The surface this binder covers is helical and mixed in character: positively charged side chains stand beside a small greasy patch, with polar and acidic residues around them. The target is the S23 ribosomal protein from Bacteria, possibly one domain of it. The binder is a nanobody, a single antibody domain that makes contact mainly through three loops, CDR1 to CDR3.

Target sequence: MSNFRNLLIWQKAMALVTRIYTATGSFPKEEMFGLTSQIRRCGVSIPSNIAEGYGRSANAEMIRFLNIATGSLFELQTQLEIAYNVSYISEEIFNNLIQDTRELEIMLVSFTNKIKQRN

Starting nanobody: EVQLLESGGGLVQPGGSLRLSCAASGRPISSLYMAWFRQAPGKERELVSEISRGGSTDYADSVKGRFTISRDNSKNTLYLQMNSLKPEDTAVYYCNAVYVGEKGNKEYWGQGTLVTVSS

Predicted structure:
Amino acid sequence: MSNFRNLLIWQKAMALVTRIYTATGSFPKEEMFGLTSQIRRCGVSIPSNIAEGYGRSANAEMIRFLNIATGSLFELQTQLEIAYNVSYISEEIFNNLIQDTRELEIMLVSFTNKIKQRN
Amino acid sequence: EVQLLESGGGLVQPGGSLRLSCAASGRPISSLYMAWFRQAPGKERELVSEISRGGSTDYADSVKGRFTISRDNSKNTLYLQMNSLKPEDTAVYYCNAVYVGEKGNKEYWGQGTLVTVSS
Repeated sequence: MSNFRNLLIWQKAMALVTRIYTATGSFPKEEMFGLTSQIRRCGVSIPSNIAEGYGRSANAEMIRFLNIATGSLFELQTQLEIAYNVSYISEEIFNNLIQDTRELEIMLVSFTNKIKQRN
Repeated sequence: EVQLLESGGGLVQPGGSLRLSCAASGRPISSLYMAWFRQAPGKERELVSEISRGGSTDYADSVKGRFTISRDNSKNTLYLQMNSLKPEDTAVYYCNAVYVGEKGNKEYWGQGTLVTVSS
């Protein structure tokens, strides 16, 4: 019924969310409703909006939600860099997470461009 | 609950300019993914431009270089500056907002404002 689960971009986004929750699990308690919450919310937004867009019948609406997912991914990249700059995550964890986000970014942009060219 | 009210449409000659406004209420515009759509008679609704919560913008190829999306957070208003207008830009223009919340997305539409480009 819902075939968005077969999309590689959705599967990679879901795996990224799991890694985000693991990485933010050791953040200071005072960040629970600050940076921790913001990073997790942006992470969850990515696969959620991929699924929402895929469920739309009109290409314009599909593109709309794929672009929201991409925007959330850019916000996540920024928040991860902030977390690194304030020493909440190690350089190794930061580099691995950022690489995951960039792989997803390339796939998202490519998928969105294919939808734009369906005319 | 978010409400959107468009204004600024009208009749303009080819080559002219118009500025559309979308006054938002109910939530800060900075917390929303905002967009302009348009629909010409007998055609599918198309995405014209969008702006992420972080301010990143995107444009349909047909309007790049001519249209500029912007927002004023202090007035809670989204704008579309339309320059070098062509008869092909004739359409009803709709403001769109998406709130990405814990219980899923909520999508909001304005009633539209008519832009006619004609000699």

Numbering simply counts along each chain, so nanobody positions don't follow an antibody scheme. Every structure and binding outcome here is computed from modelled interfaces; none has been measured, and whether any design really binds is unknown.

In the starting model, target residue R64 is the hub. Binder E50 (CDR2) forms a salt bridge with it, N96 (CDR3) hydrogen-bonds to it, and Y33 (CDR1) reaches it through its backbone. Binder V98 (CDR3) covers target F65 and I68. In CDR2, R53 pairs with target E75 and D58 with target K116. Each candidate below changes the current lead, which at first is this starting design.

## Candidate 1: G54T and N96L

The changes are G54T in CDR2 and N96L in CDR3. Computed binding goes down, so the starting design stays the current lead. G54 only grazes target E75, while N96 hydrogen-bonds to target R64. The variant's placement is too uncertain to read new contacts. A leucine side chain cannot hydrogen-bond, which may be part of the cost, though the two changes are not separated.

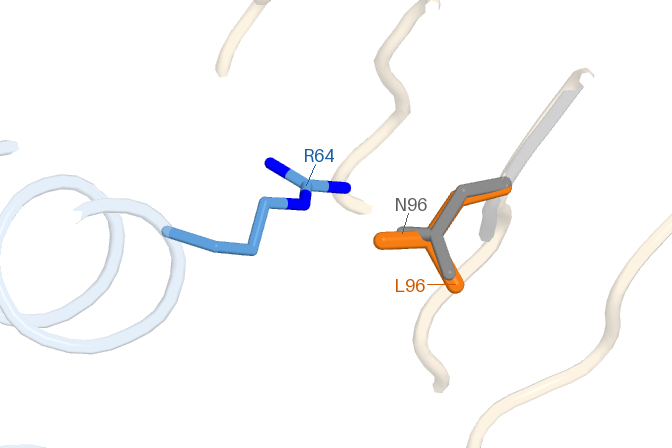
N96L beside target R64, with the new side chain laid onto the earlier design's pose; the old side chain is gray, the new one orange and the target blue. In every panel, a dashed line is a polar contact in that particular model; the description keeps to bonds found in a majority of the models.

## Candidate 2: Y33D and V98I

Y33D falls in CDR1 and V98I in CDR3. This candidate is predicted to bind far better and becomes the current lead, carrying both changes. D33 keeps the backbone hydrogen bond to target R64 and the contact with I68, but the tyrosine's hydrogen bond to S72 goes. I98 still covers F65 and I68 and now touches R64 too. Binder E50 trades its salt bridge with R64 for simple packing. A likely contributor is isoleucine's extra bulk on the greasy patch, but the pair shares the credit.

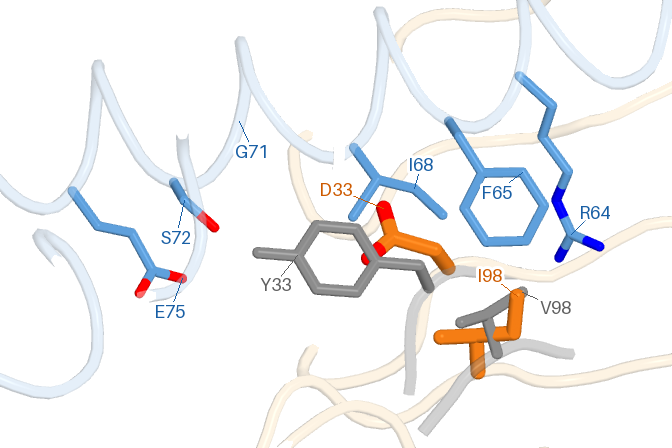
Y33D and V98I, shown with target residues R64, F65, I68, G71, S72 and E75.

## Candidate 3: D58E and E102L

D58E lies in CDR2 and E102L in CDR3. The pair comes out ahead in the prediction, and both changes carry forward in a new current lead. E58 preserves the salt bridge with target K116. At 102, a hydrogen bond to target S37 gives way to leucine packing against S37 and R41. Because the bridge at 58 survives, the clearer shift is at 102, where an apolar side chain may suit the carbon-rich part of R41. The test does not isolate it.

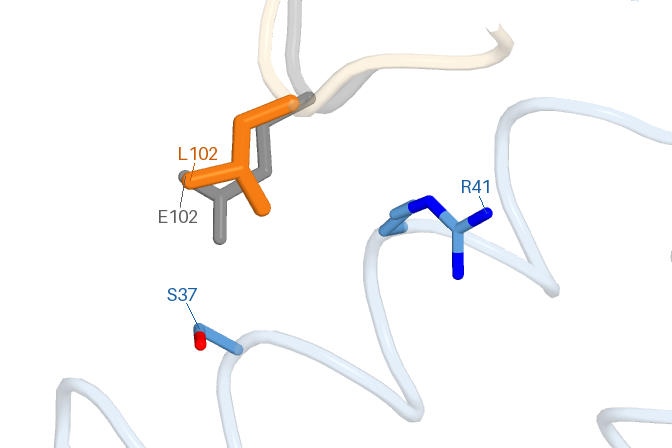
E102L next to target residues S37 and R41.

## Candidate 4: V100M and L102T

Both changes, V100M and L102T, sit in CDR3. Computed binding drops sharply, and the current lead stays. Before the change, V100 hydrogen-bonds to target R41 through its backbone, and L102 packs on S37 and R41. No dependable placement emerges for the variant, so its contacts cannot be compared. Threonine is smaller and more polar than leucine, which could weaken the packing at 102; the share due to methionine is unknown.

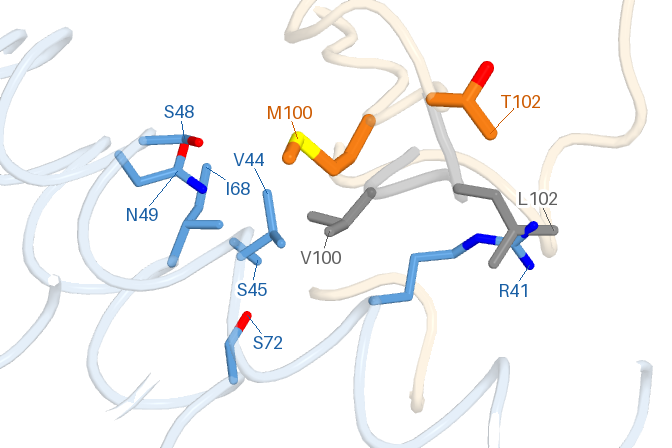
V100M and L102T, with target residues R41, V44, S45, S48, N49, I68 and S72.

## Candidate 5: A35Q, N96D and I98V

One change is in CDR1, A35Q, and two are in CDR3, N96D and I98V. Together they are predicted to bind far worse, so the current lead is unchanged. A35 makes only marginal contact with target R64, N96 hydrogen-bonds to R64, and I98 packs on R64, F65 and I68. The model gives no trustworthy pose for the variant. Valine offers less greasy surface than isoleucine, a possible part of the loss, but three changes are tangled here.

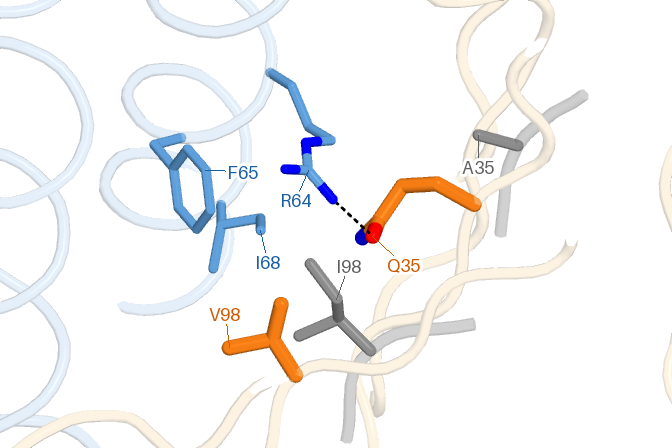
A35Q and I98V, with target residues R64, F65 and I68.

## Candidate 6: D33L, R53Y and N105D

The changes are D33L in CDR1, R53Y in CDR2 and N105D in CDR3. The candidate falls far behind in the prediction, and the current lead holds. R53 is busy: its side chain pairs with target E75 and hydrogen-bonds to S72 and to the backbone of I68, despite the like charge of nearby R41. N105 hydrogen-bonds to target N49. The variant's pose is unreliable, but tyrosine carries no charge to pair with E75, a plausible contributor.

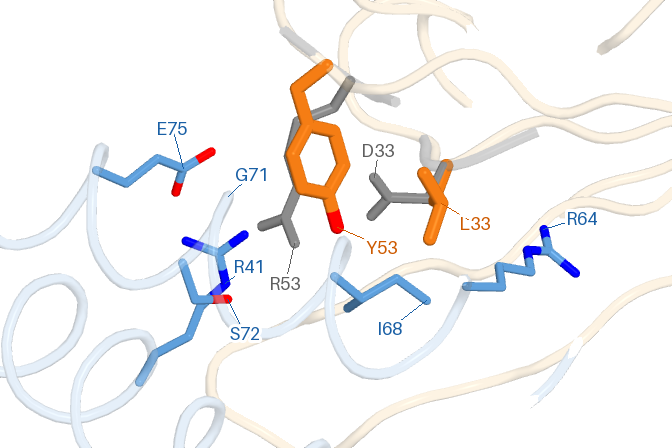
D33L and R53Y, laid onto the earlier design's pose, with target residues R41, R64, I68, G71, S72 and E75.

## Candidate 7: R53G and N96D

R53G removes a CDR2 side chain, and N96D alters CDR3. Computed binding goes down by a large margin; the current lead remains. Glycine has no side chain with which to replace arginine's salt bridge to target E75 or its hydrogen bonds, so a loss there is a reasonable inference. N96D is harder to explain: a negative charge near target R64 might look attractive, and with no settled pose the contacts do not say what it does.

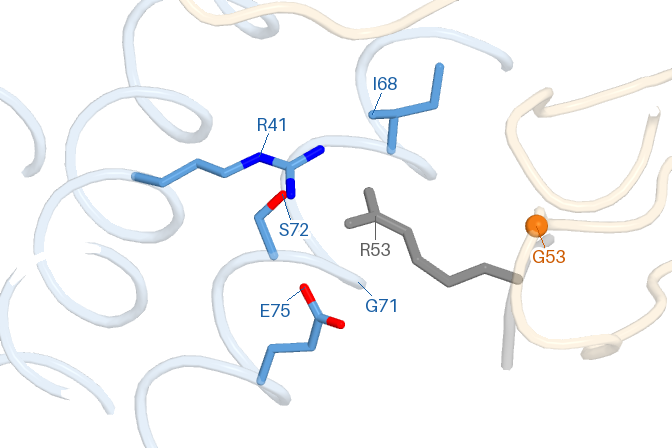
R53G, with target residues R41, I68, G71, S72 and E75.

## Candidate 8: G54A and E58D

Both changes, G54A and E58D, are in CDR2. The prediction puts this candidate about level with the current lead, which stays in place. A54 just brushes target F74, where G54 has no steady contact. D58, one carbon shorter than glutamate, now only grazes I63 and K116 instead of holding the salt bridge. Binder E50 gains a hydrogen bond to target N67, which may offset that loss.

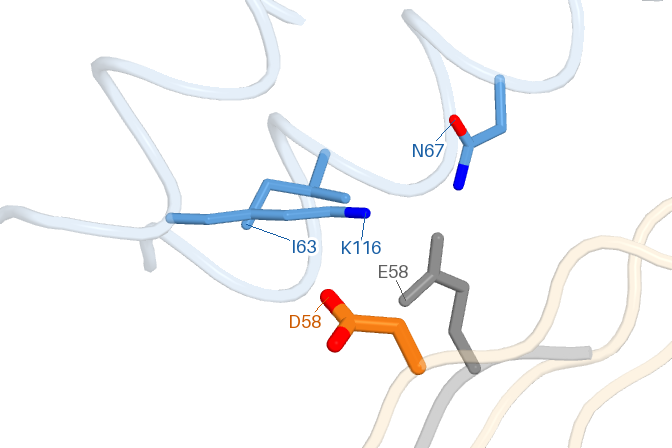
E58D, with target residues I63, N67 and K116.

## Candidate 9: D33Y, R53H and N105S

This candidate combines D33Y in CDR1, R53H in CDR2 and N105S in CDR3. It is predicted to bind far worse, so the current lead stands. Y33 keeps the contacts of D33 with target R64 and I68, and S105 keeps the hydrogen bond to N49. H53, however, barely meets E75 and loses the rest of arginine's contacts. New salt bridges form elsewhere, including binder E50 to target R64, yet the E58 bridge to K116 disappears. The shrunken role of position 53 is the likeliest reason, though not an isolated one.

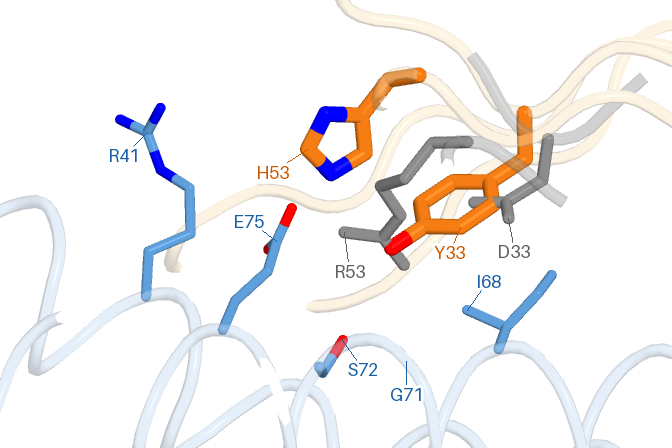
D33Y and R53H, with target residues R41, I68, G71, S72 and E75.

## Candidate 10: E58D and I98V

E58D changes CDR2 and I98V changes CDR3. Computed binding falls steeply, leaving the current lead as it is. D58 has no steady target contact, and V98 keeps F65 and I68 but loses R64. Binder E50 regains its salt bridge with R64, so that bridge alone does not rescue the prediction. Since E58D with G54A comes out about level, suspicion leans towards the smaller side chain at 98, without proof.

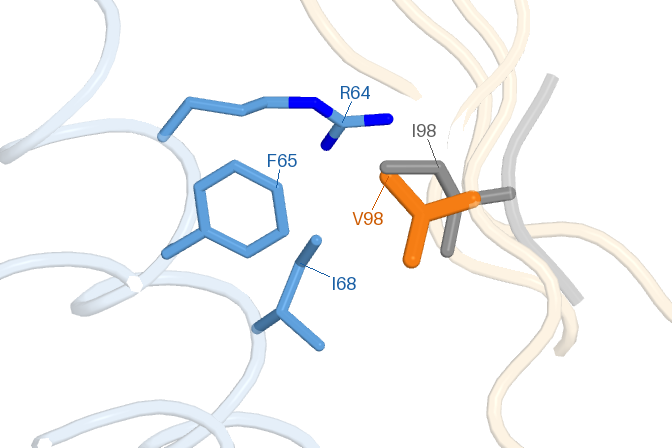
I98V, with target residues R64, F65 and I68.

## Candidate 11: E58F and N96S

The changes are E58F in CDR2 and N96S in CDR3. The candidate comes out far behind in the prediction, and the current lead is kept. E58 pairs with target K116, and N96 hydrogen-bonds to R64. The variant has no dependable pose. Phenylalanine is uncharged and cannot form that salt bridge, a likely cost, but the effect of serine at 96 cannot be separated.

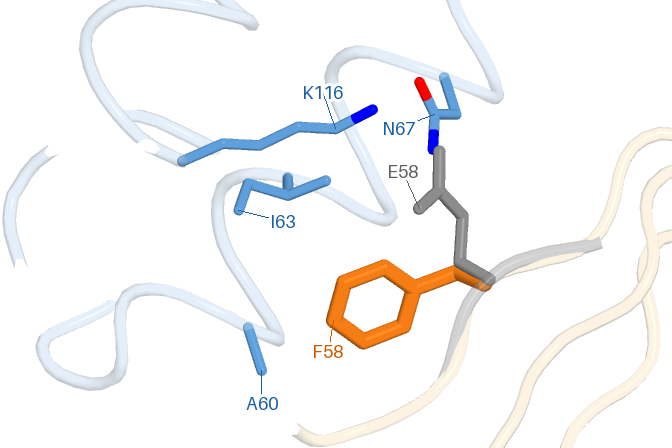
E58F, laid onto the earlier design's pose, with target residues A60, I63, N67 and K116.

## Candidate 12: M34W and A35W

Two neighbours in CDR1 both become tryptophan: M34W and A35W. Predicted binding is far worse, so the current lead does not change. Both original residues touch target R64 only lightly. The modelled variant does not settle reliably. The lost contacts are too slight to explain the size of the drop; two very bulky side chains may simply disturb the loop.

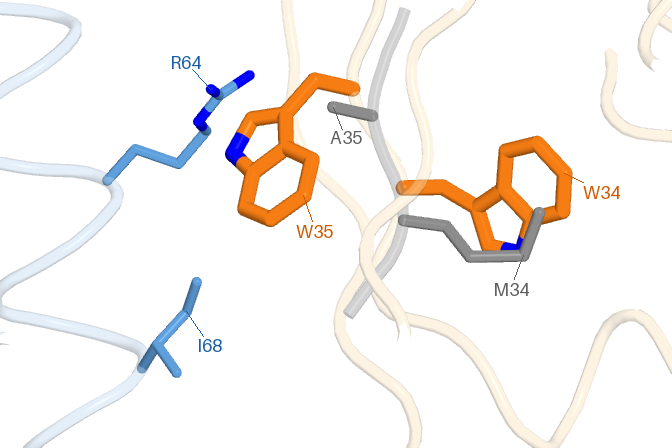
M34W and A35W, with target residues R64 and I68.

## Candidate 13: D33Y and E58Y

D33Y is in CDR1 and E58Y in CDR2. Computed binding goes down heavily, and the current lead stays. D33 contacts target R64 through its backbone and packs on I68; E58 pairs with K116. No reliable pose shows what replaces these contacts. Both changes remove a negative charge from a binder facing positive R64 and K116, which may weaken the attraction.

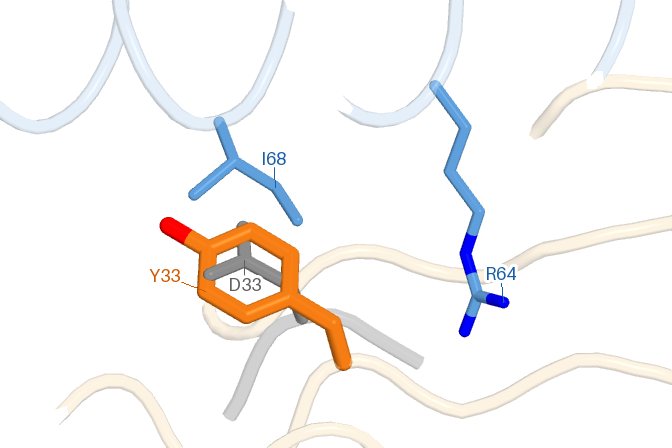
D33Y, with target residues R64 and I68.

## Candidate 14: E58S and N96W

Here E58S alters CDR2 and N96W alters CDR3. The pair is predicted to bind far worse, and the current lead is retained. Serine is short and uncharged, so it cannot keep the salt bridge to target K116. Tryptophan is much larger than the asparagine that hydrogen-bonds to R64. The pose is unreliable, so the balance between the two effects is unknown.

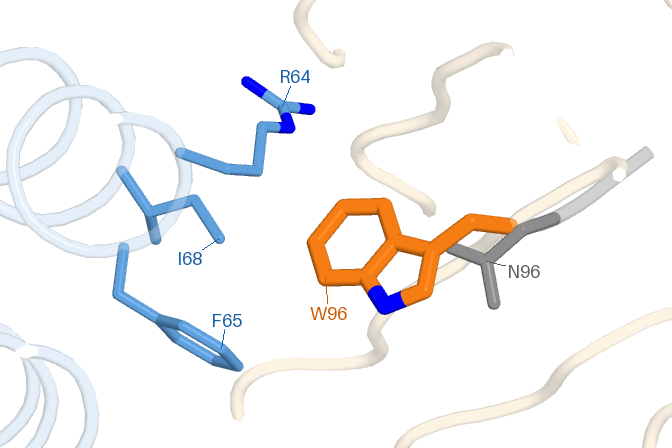
N96W, with target residues R64, F65 and I68.

## Candidate 15: V100P and L102E

Both changes are in CDR3: V100P and L102E. The prediction places this candidate far behind, so the current lead persists. V100 contacts target R41 through its backbone. Proline lacks the backbone N–H of other residues and stiffens the chain, so it may upset the loop. L102E restores the glutamate of the starting design, but without a trustworthy pose its share is unclear.

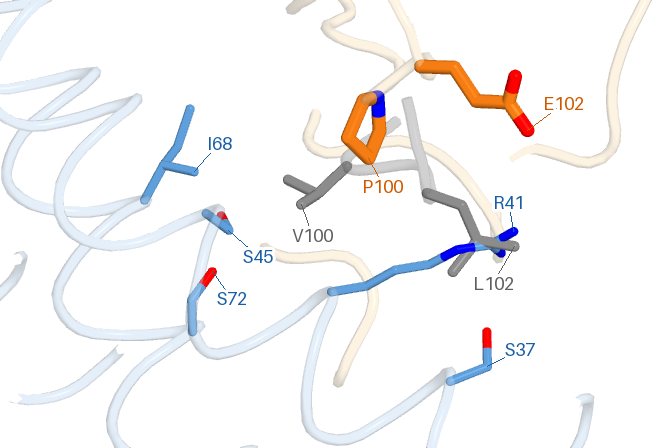
V100P and L102E, with target residues S37, R41, S45, I68 and S72.

## Candidate 16: V100L and L102F

V100L and L102F swap CDR3 residues for larger greasy ones. Computed binding again comes out much lower, and the current lead remains. The original pair contacts target R41, with L102 also packing on S37. Greasiness is kept, so the added size may be what fits poorly, but the variant's unsettled pose leaves this open.

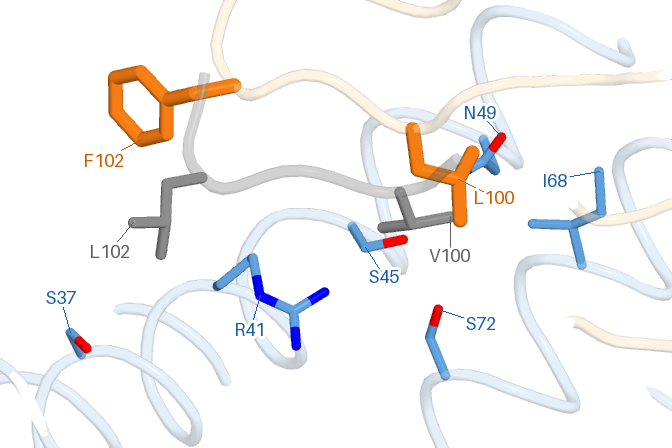
V100L and L102F, with target residues S37, R41, S45, N49, I68 and S72.

## Candidate 17: D33Y, I98V and V100P

D33Y in CDR1 joins I98V and V100P in CDR3. This candidate is predicted to bind far worse, so the current lead carries on. D33Y and I98V restore the starting residues at those positions, while proline is new to the starting loop. Less greasy bulk at 98, against target F65 and I68, may contribute. The pose is not dependable enough to divide the loss.

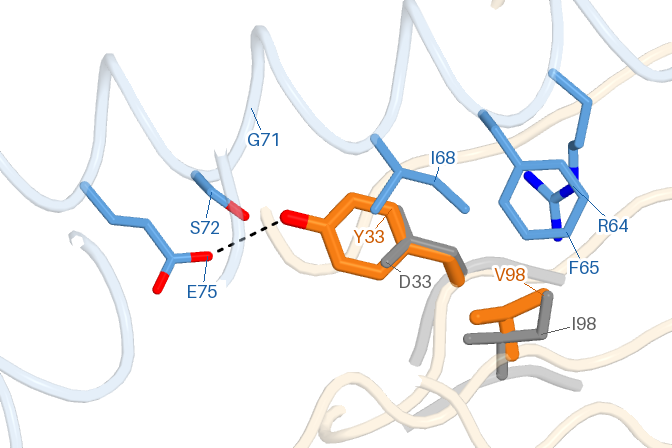
D33Y and I98V, with target residues R64, F65, I68, G71, S72 and E75.

## Candidate 18: E58Y and I98V

E58Y is in CDR2, and I98V is in CDR3. The candidate lands far behind in the prediction; the current lead is unchanged. Y58 only skims target N67, and the bridge to K116 is gone. V98 holds F65 and I68 but not R64. Binder A35 and F37 gain packing on R64, yet this does not make up the difference. Losing the charge pair at 58 is a plausible cause, alongside the smaller residue at 98.

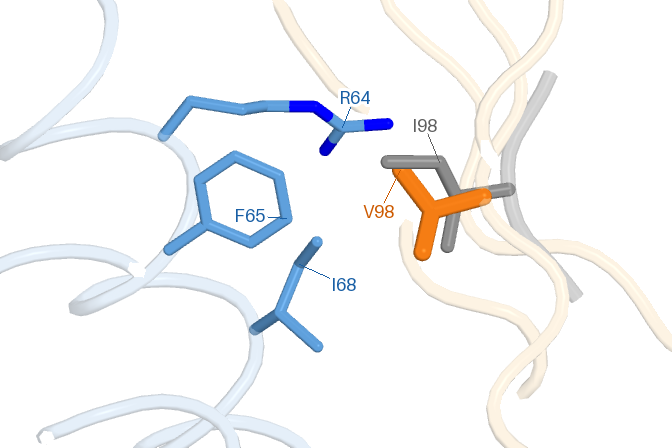
I98V, with target residues R64, F65 and I68.

## Candidate 19: P28A, E50D and G54A

P28A is in CDR1, while E50D and G54A are in CDR2. The trio is predicted to bind better and becomes the current lead, with all three changes carried forward. Residue 28 has no steady target contact before or after. D50 still packs on target R64, and A54 lightly touches F74. These contacts barely differ, so they do not explain the gain, and no single change can claim it.

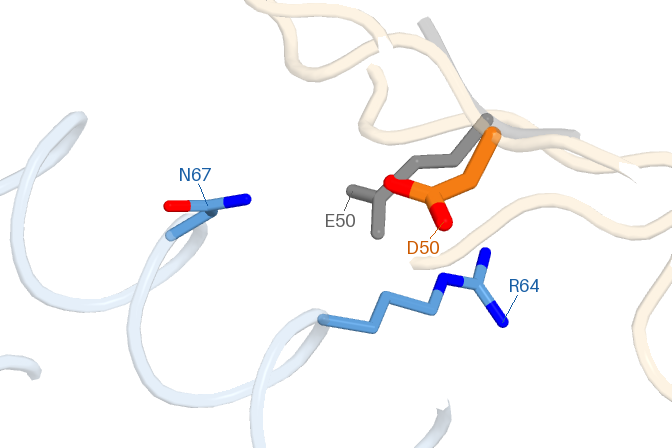
E50D, with target residues R64 and N67.

## What this target wants from a binder

The last candidate is the overall best, and its computed binding is far better than that of the starting design.

Final design: EVQLLESGGGLVQPGGSLRLSCAASGRAISSLDMAWFRQAPGKERELVSDISRAGSTEYADSVKGRFTISRDNSKNTLYLQMNSLKPEDTAVYYCNAIYVGLKGNKEYWGQGTLVTVSS

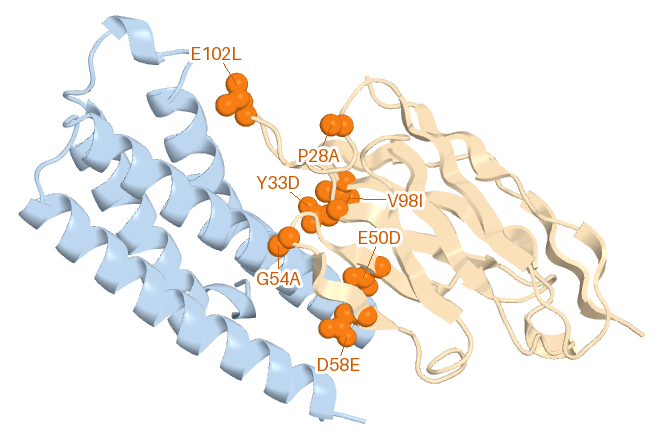
The whole final complex, with the target pale blue, the binder pale orange and the side chains that differ from the start as orange spheres.

The predictions favor a binder that meets the target's charges and fills its greasy patch. At 98, isoleucine against F65 and I68 is favored; every return to valine accompanies a large loss, always with other changes. At 53, arginine serves E75, S72 and the backbone of I68, and tyrosine, glycine and histidine all appear in much weaker candidates.

At 58, an acid facing K116 is favored. Glutamate holds the bridge, aspartate is tolerated in one pairing, and phenylalanine, tyrosine and serine appear only in poor ones. At 96, asparagine beside R64 is the safe choice: leucine, aspartate, serine and tryptophan all coincide with losses. Aspartate at 33 looks better than tyrosine or leucine, though its main contacts do not fully show why.

In CDR3, keep V100 and L102 near R41. Larger residues or proline at 100, and polar, acidic or bulkier ones at 102, accompany large drops. Keep N105 by N49 as well, although its role is never isolated. Avoid bulk at 34 and 35. A small acid at 50 and alanine at 28 and 54 belong to the best design, but their separate worth remains open.